Researcher: The starting design is a 65-residue minibinder against the hydrogenase maturation protease of Ferroglobus placidus.

Target: MSRRLLVLGVGNPLAGDDAVGIEVVKRLKKLELPEEVDLIEGGTLSFQLINFFDNYDKIVVVDAVKTGRKPGSVVRLEMNEFFDFSKISVLTSHDFDFFTVAKVLSMIREIPEIVVIGVEVENLSGFEMSDSVRKSINEAVKKILEEINHSLSK

Starting design: MTKAELQKRIEELLVRAVAVYHEIEEVEAALGPAAPFDPEFQRLEREFKRLKDEIEESVEAFKAA

Predicted structure:
Amino acid sequence: MSRRLLVLGVGNPLAGDDAVGIEVVKRLKKLELPEEVDLIEGGTLSFQLINFFDNYDKIVVVDAVKTGRKPGSVVRLEMNEFFDFSKISVLTSHDFDFFTVAKVLSMIREIPEIVVIGVEVENLSGFEMSDSVRKSINEAVKKILEEINHSLSK
Amino acid sequence: MTKAELQKRIEELLVRAVAVYHEIEEVEAALGPAAPFDPEFQRLEREFKRLKDEIEESVEAFKAA
């Protein structure tokens, strides 16, 4: 199957652990990935999000998460799991983002498969990424590569 | 309006809401704590609220159509 995949890193590159999604995508850009895979650092691209839904079969979102696990833990969540867990934060005006758009669209049309590779954060208020989160970047990259390989093998 | 027309409407509203949200973020980045007192920021916040309300209303109409 000729699936089109997007790996989208979201977050604020200037906000400590919230930069992790951007950093993971930067690491992936140094690798040779299949042509079916596009990599986007998602800071200013949210006005193009609806185009992503038309052009990809699957979107892997890389993001800082707070789920109650140890900081630096790397988790894989499907869209339903992520929305149910974080729906309060998604509904606020301060969290109008990719997931808000995805939730609205899922109510009115078919959307791509969405998987979140989340890195549990330690500190969102610091300027520097915490050691626990920084050490998790290689594990996050590995999980994304496994996701890509699984998606393209069938 | 038909479901197809409402879907197109909701998608257009989402594009506009994302654009306004990013303008708000730009003003916040430029002005910091002064942003809530800026007339452009206040206008953008009202527009964002209007768009959010219209999206919610249109989604409800879509479900009913």

How does it sit?

Modeller: Every structure and binding change here is computed, not measured. Two binder helices lie across a largely hydrophobic surface. On the first, L14 rests against target V101, V104 and L105, while A17, V18 and Y21 gather around target F96. Binder Q7 and I10 meet target I108, and E11 pairs with target R109. The second helix puts F48 on target S93 and F96, and F62 on target I108. This design is our initial reference, and any round that improves on the reference replaces it.

Researcher: What happens with E11→D and Y21→F? E11 touches target I50 as well as R109, and Y21 lies on target F96.

Modeller: Predicted affinity is much lower, and the complex has no reliable pose. Aspartate shortens the acid's reach and phenylalanine lacks the hydroxyl, but either or both could be responsible.

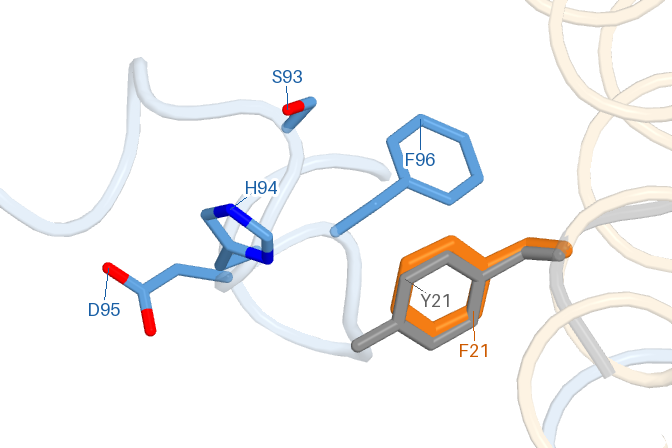
Y21→F overlaid on the reference pose near target S93, H94 and F96, with the old side chain gray, the new one orange and target residues blue. Each close-up shows one of several predicted models, with close polar atoms joined by dashes; the text counts only contacts that most of the models share.

Researcher: And E11→A with L14→I? These residues touch target I50 and R109, and the V101, V104 and L105 patch, respectively.

Modeller: A large predicted loss, again without a trustworthy pose. Alanine cannot form a salt bridge, and isoleucine branches closer to the backbone than leucine, so it may fit that patch poorly.

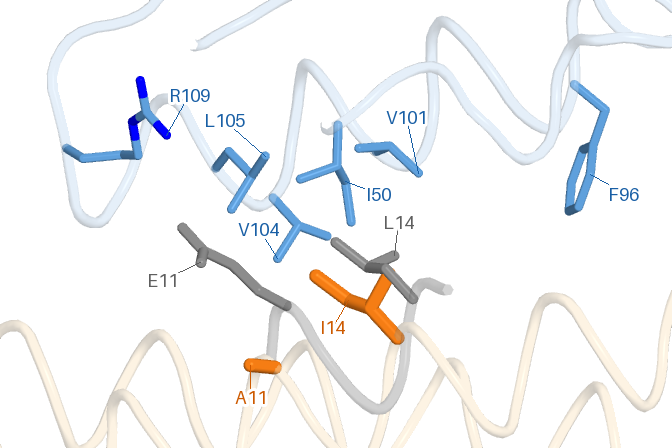
L14→I and E11→A with target I50, V101, V104, L105 and R109.

Researcher: E11→K reverses the charge facing target R109, and I55→V trims a residue that only grazes target V104. How do they fare?

Modeller: They are expected to reduce affinity sharply, and the binder's placement is uncertain. All these losses involve E11, so the starting design may lean on its salt bridge, though a second mutation clouds each case.

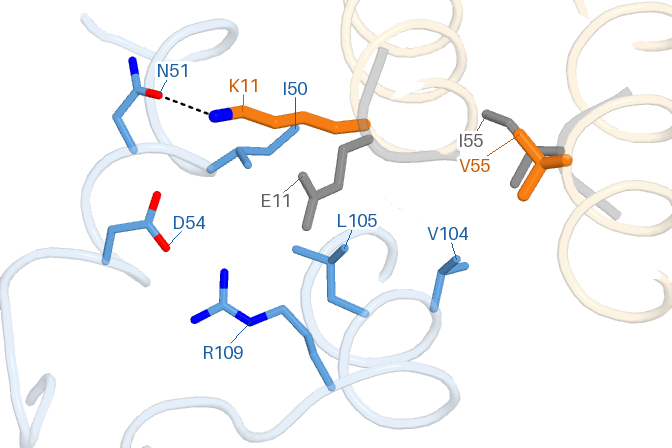
E11→K and I55→V with target I50, D54, V104 and R109.

Researcher: What about V18→I and A19→I? V18 sits against target S46, F47 and F96, while A19 has no lasting contact.

Modeller: The pair is predicted to improve binding and becomes the reference. I18 keeps those neighbours and adds target L45, which binder Y21 now reaches too. I19 makes no consistent contact here. The extra carbon at 18 plausibly fills hydrophobic space, although the two effects aren't separated.

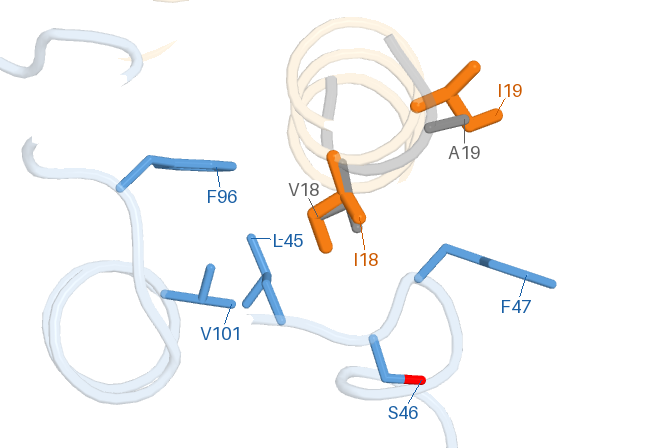
V18→I and A19→I with target L45, S46, F47 and F96.

Researcher: I24→A and E25→D shorten residues that brush target S93 and T44, respectively. Does that matter?

Modeller: Predicted affinity is lower, so neither is kept. A24 still skims S93, while D25 loses touch with the target. Less coverage of this edge may contribute, but such faint contacts explain little.

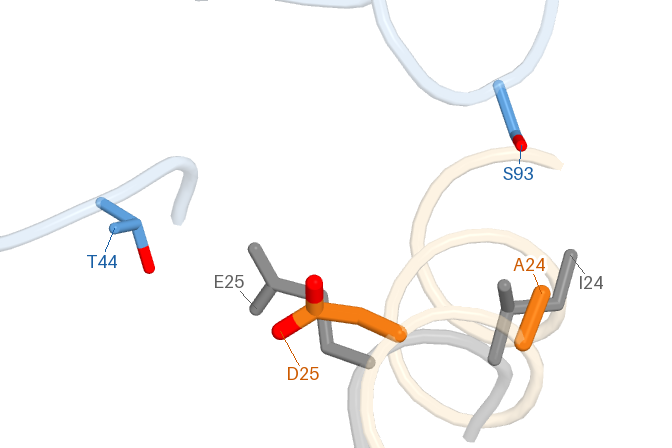
I24→A and E25→D with target T44 and S93.

Researcher: Take Y21→H and K52→M. The tyrosine now lies against target L45, S93 and F96, and the lysine against target L91.

Modeller: A predicted gain, and both carry forward. H21 stays against S93 and F96 and hydrogen-bonds to the target backbone there. M52 settles on target I88 and F96. Binder L14, I24 and I55 also pick up target F96, S93 and I88, respectively. A compact polar ring seems suited to this loop, and an uncharged chain to the hydrophobic surface beside it, but neither earns sole credit.

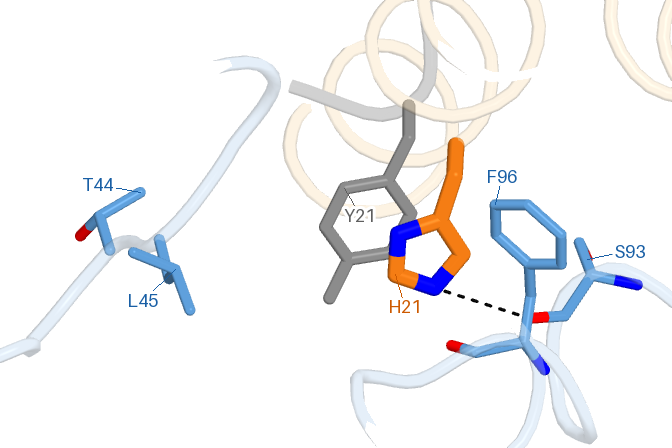
Y21→H with target L45, S93 and F96.

Researcher: On that reference, what do E11→K and E56→Q do? E11 still meets target I50 and R109. E56 touches target K87 and hydrogen-bonds to the side chain and backbone of target S89.

Modeller: Predicted affinity hardly moves, so the reference stays. K11 keeps I50 and forms a salt bridge with target D54, while Q56 preserves both S89 bonds and touches target I88. The R109 pairing looks dispensable now, perhaps because the rest of the interface holds better.

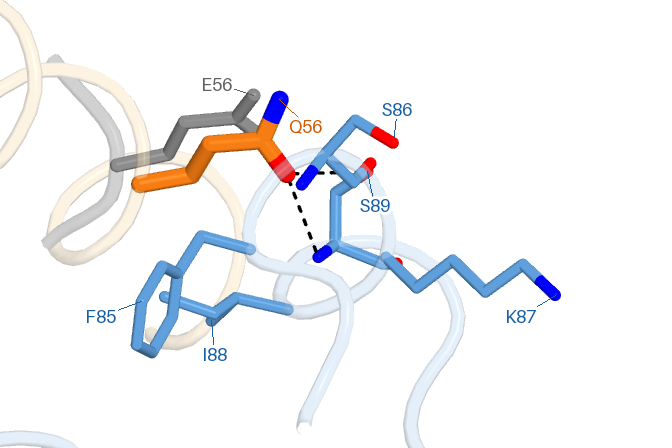
E56→Q with target K87, I88 and S89.

Researcher: Suppose E56→Q, at the target S89 contact, comes instead with E25→M, where the glutamate has no regular partner?

Modeller: No appreciable change is predicted. M25 only brushes target S93 and H94, and Q56 bonds to the backbone of target I88 and S89. An amide can evidently hydrogen-bond to this loop in place of the acid.

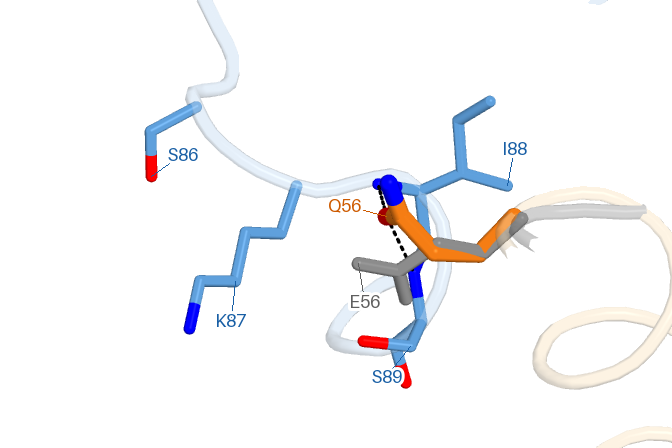
E56→Q with target K87, I88 and S89.

Researcher: How about E45→Q and D53→E? Binder E45 hydrogen-bonds to target S93, and D53 just reaches target S89.

Modeller: Binding is expected to stay about the same. Q45 lets go of S93, but binder H21 gains a bond to that serine, possibly compensating. E53 remains peripheral.

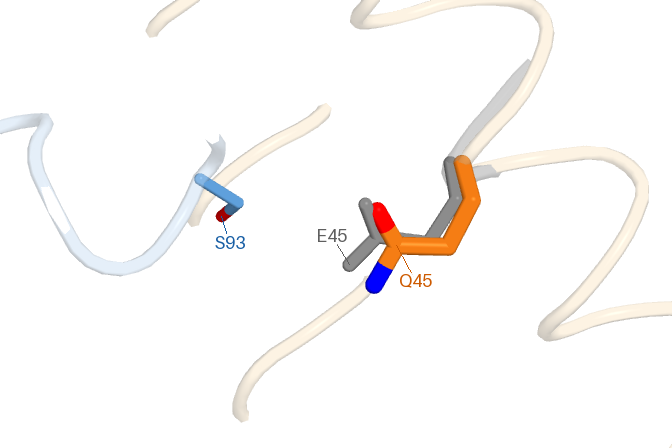
E45→Q with target S93.

Researcher: What if E11→K, beside target I50 and R109, is paired with D53→N, at the fringe of target S89?

Modeller: Predicted affinity is essentially level. K11 again pairs with target D54, though it also sits near the like charge of R109, and those effects may offset each other. N53 scarcely meets S89.

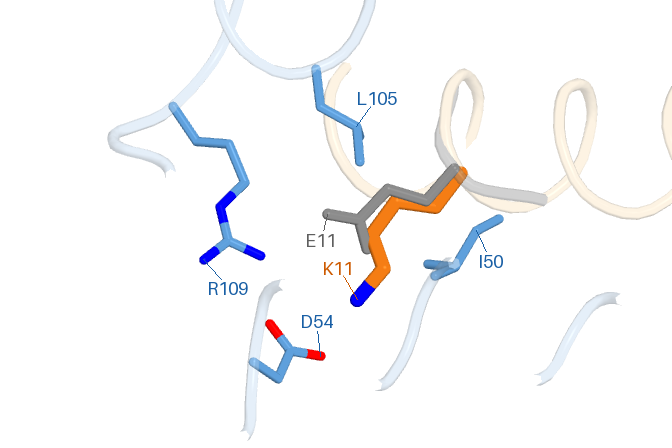
E11→K with target I50, D54 and R109.

Researcher: Now E56→Q with V59→I. E56 holds target S89, and V59 rests on target I88 and M107.

Modeller: Neither a gain nor a loss is predicted. Q56 bonds to the loop backbone as before. I59 keeps M107, but both it and binder M52 lose I88, so the added bulk appears to buy no extra packing.

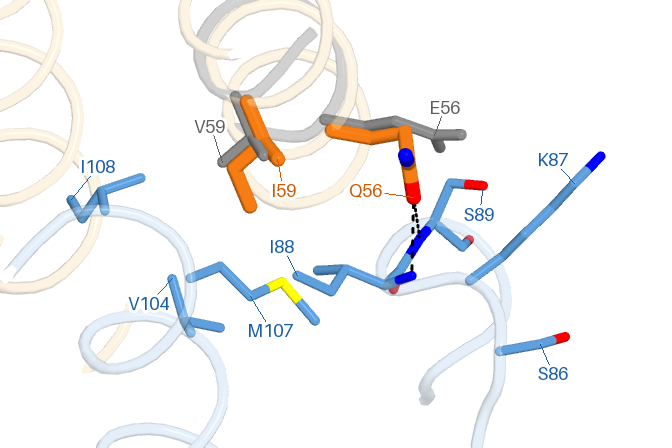
E56→Q and V59→I with target I88, S89 and M107.

Researcher: And K8→R with E56→K? K8 has no stable contact, while E56 has target K87 and its bonds to S89.

Modeller: These are expected to enhance affinity, making a new reference. R8 stays off the target, and K56 gives up the S89 bonds to lie against target I88. Binder H21 takes over from E45 in bonding to target S93, L14 shifts from target F96 to V101, and I55 from target I88 to V104. The interface may be settling more snugly, but the contacts don't clearly explain the gain or assign it to one mutation.

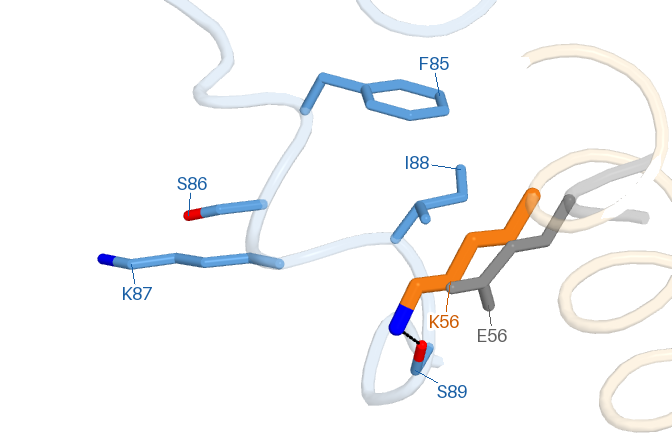
E56→K with target K87, I88 and S89.

Researcher: Consider H21→Y and F48→Q. H21 touches target L45 and F96 and bonds to both the side chain and backbone of S93. F48 covers target T92, S93 and F96.

Modeller: The combination is predicted to impair binding. Y21 retains the packing without the hydrogen bonds, Q48 barely reaches F96, and binder M52 loses target I88. Losing the histidine's bonds and losing the aromatic cover at 48 could each contribute.

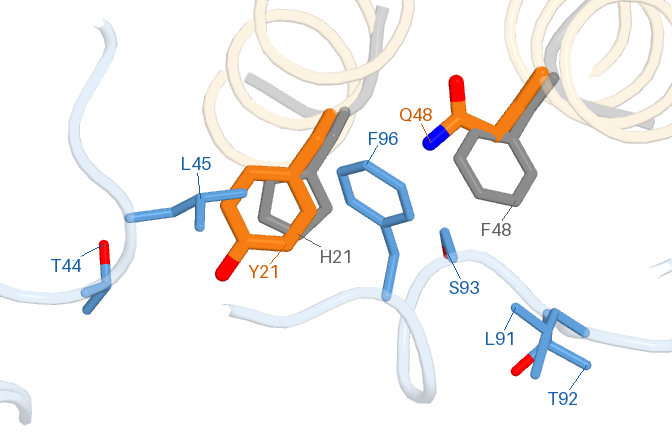
H21→Y and F48→Q with target L45, T92, S93 and F96.

Researcher: What of E11→T and A17→L? E11 now only skims target I50, L105 and R109, and A17 sits against target F96.

Modeller: That brings a predicted loss. T11 grazes target I108, and L17 still meets F96. However, binder I18 and H22 lose target L45, and H21 loses its bond to the S93 side chain, although binder E45 regains one. Leucine may crowd a space sized for alanine, but threonine could share the blame.

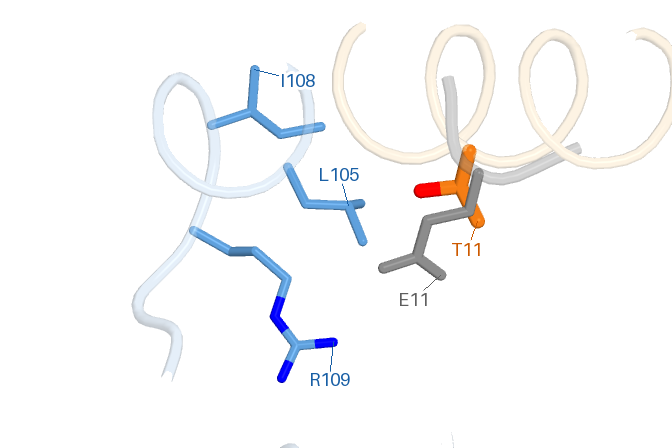
E11→T with target L105, I108 and R109.

Researcher: Then there's H22→M with I24→H. H22 bonds to the backbone of target L45, and I24 leans on target S93.

Modeller: Predicted affinity is about equal to the reference's. M22 makes no lasting contact and binder I18 loses L45, while H24 bonds to S93 and touches target H94. Gains on one loop may balance losses on the other.

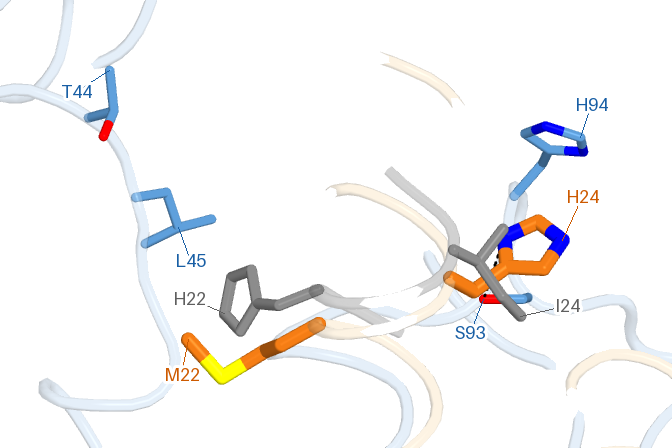
I24→H and H22→M with target L45, S93 and H94.

Researcher: Do E45→K and D53→N make a difference? The two acids only brush target S93 and S89, respectively.

Modeller: Little or none is predicted. K45 is clear of the target and N53 remains marginal, which suggests that neither negative charge is needed.

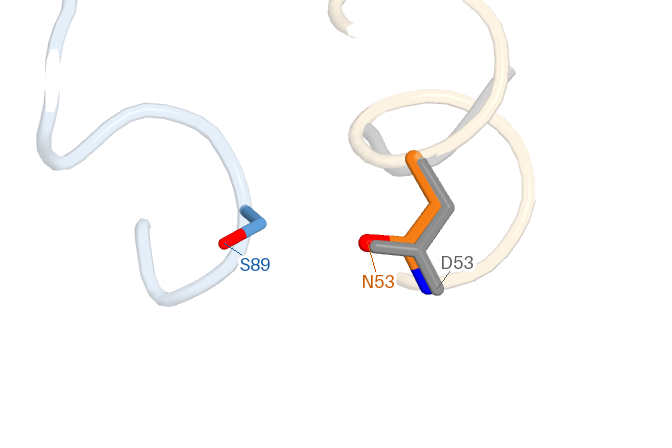
D53→N with target S89.

Researcher: And I19→L with I24→L? In this reference, I19 contacts target F47 and I24 contacts target S93.

Modeller: Expected affinity is much the same. L19 keeps F47, while L24 touches S93 more lightly. These edge positions seem to accept either branching pattern.

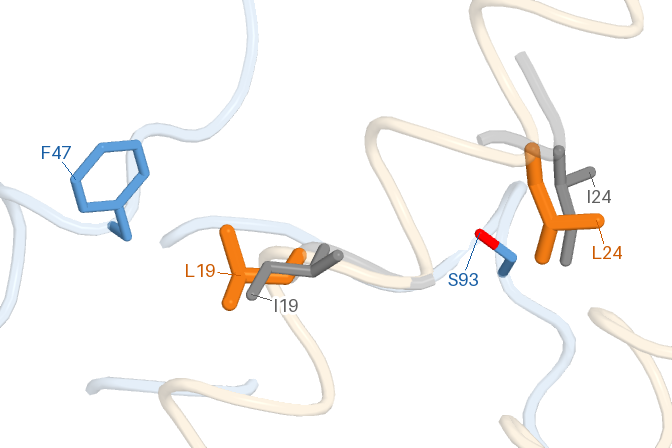
I19→L and I24→L with target F47 and S93.

Researcher: What follows from F48→R and F62→W? F48 spans target T92, S93 and F96, and F62 rests on target I108.

Modeller: A large predicted loss. R48 keeps only F96, while W62 still meets I108. Binder H21 loses its bond to the S93 side chain, I24 leaves that serine, and E28 loses a bond to target H94. As with glutamine, replacing F48 may unsettle this loop, though the bulkier tryptophan isn't ruled out.

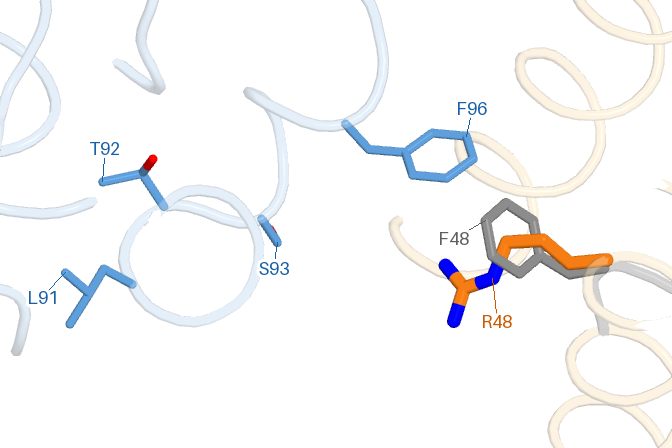
F48→R with target T92, S93 and F96.

Researcher: How do L14→K and V15→K fare? L14 sits on target V101, V104 and L105, and V15 lightly touches target I50.

Modeller: They are predicted to impair binding severely, leaving no dependable pose. Burying a lysine against that hydrophobic patch would be costly, which makes position 14 the likelier cause, though it isn't isolated.

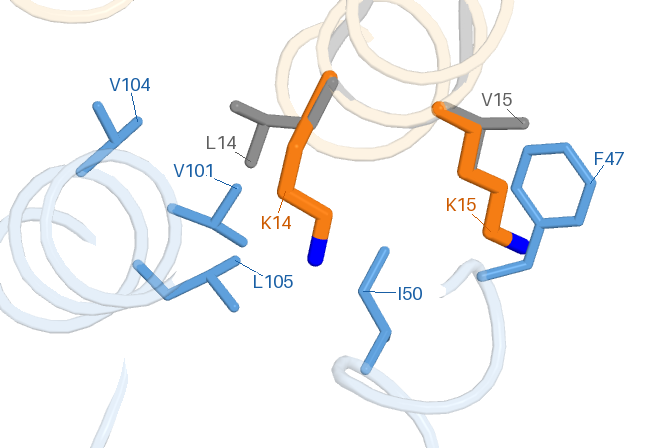
L14→K and V15→K overlaid on the reference pose near target I50, V101, V104 and L105.

Researcher: Which design comes out best overall?

Modeller: The one carrying K8→R, V18→I, A19→I, Y21→H, K52→M and E56→K. Its predicted affinity is far higher than the starting design's, and its interface is modelled with confidence.

Final design: MTKAELQRRIEELLVRAIIVHHEIEEVEAALGPAAPFDPEFQRLEREFKRLMDEIKESVEAFKAA

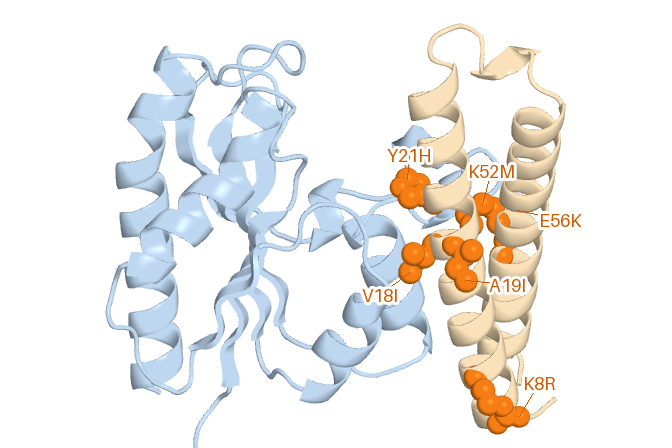
The whole final complex, with the target pale blue, the binder pale orange and side chains that differ from the start as orange spheres.

Researcher: So what does this target want from a binder?

Modeller: The predictions favor a hydrophobic core with well-placed hydrogen bonds beside it, bearing in mind that mutations always come in pairs here. Leucine at binder 14 suits target V101, V104 and L105. Around target F96, they favor a small residue at 17, isoleucine at 18, phenylalanine at 48 and methionine at 52. Histidine at 21 adds bonds to target S93, and lysine at 56 lies along target I88. Binder I10, V59 and F62 cover the end of the site around target M107 and I108.

Charge looks negotiable at binder 45 and 53, and at 11 once the core is improved. The predictions argue against charge or altered branching at 14, extra bulk at 17, polar replacements at 48, and shortening 24 and 25 together.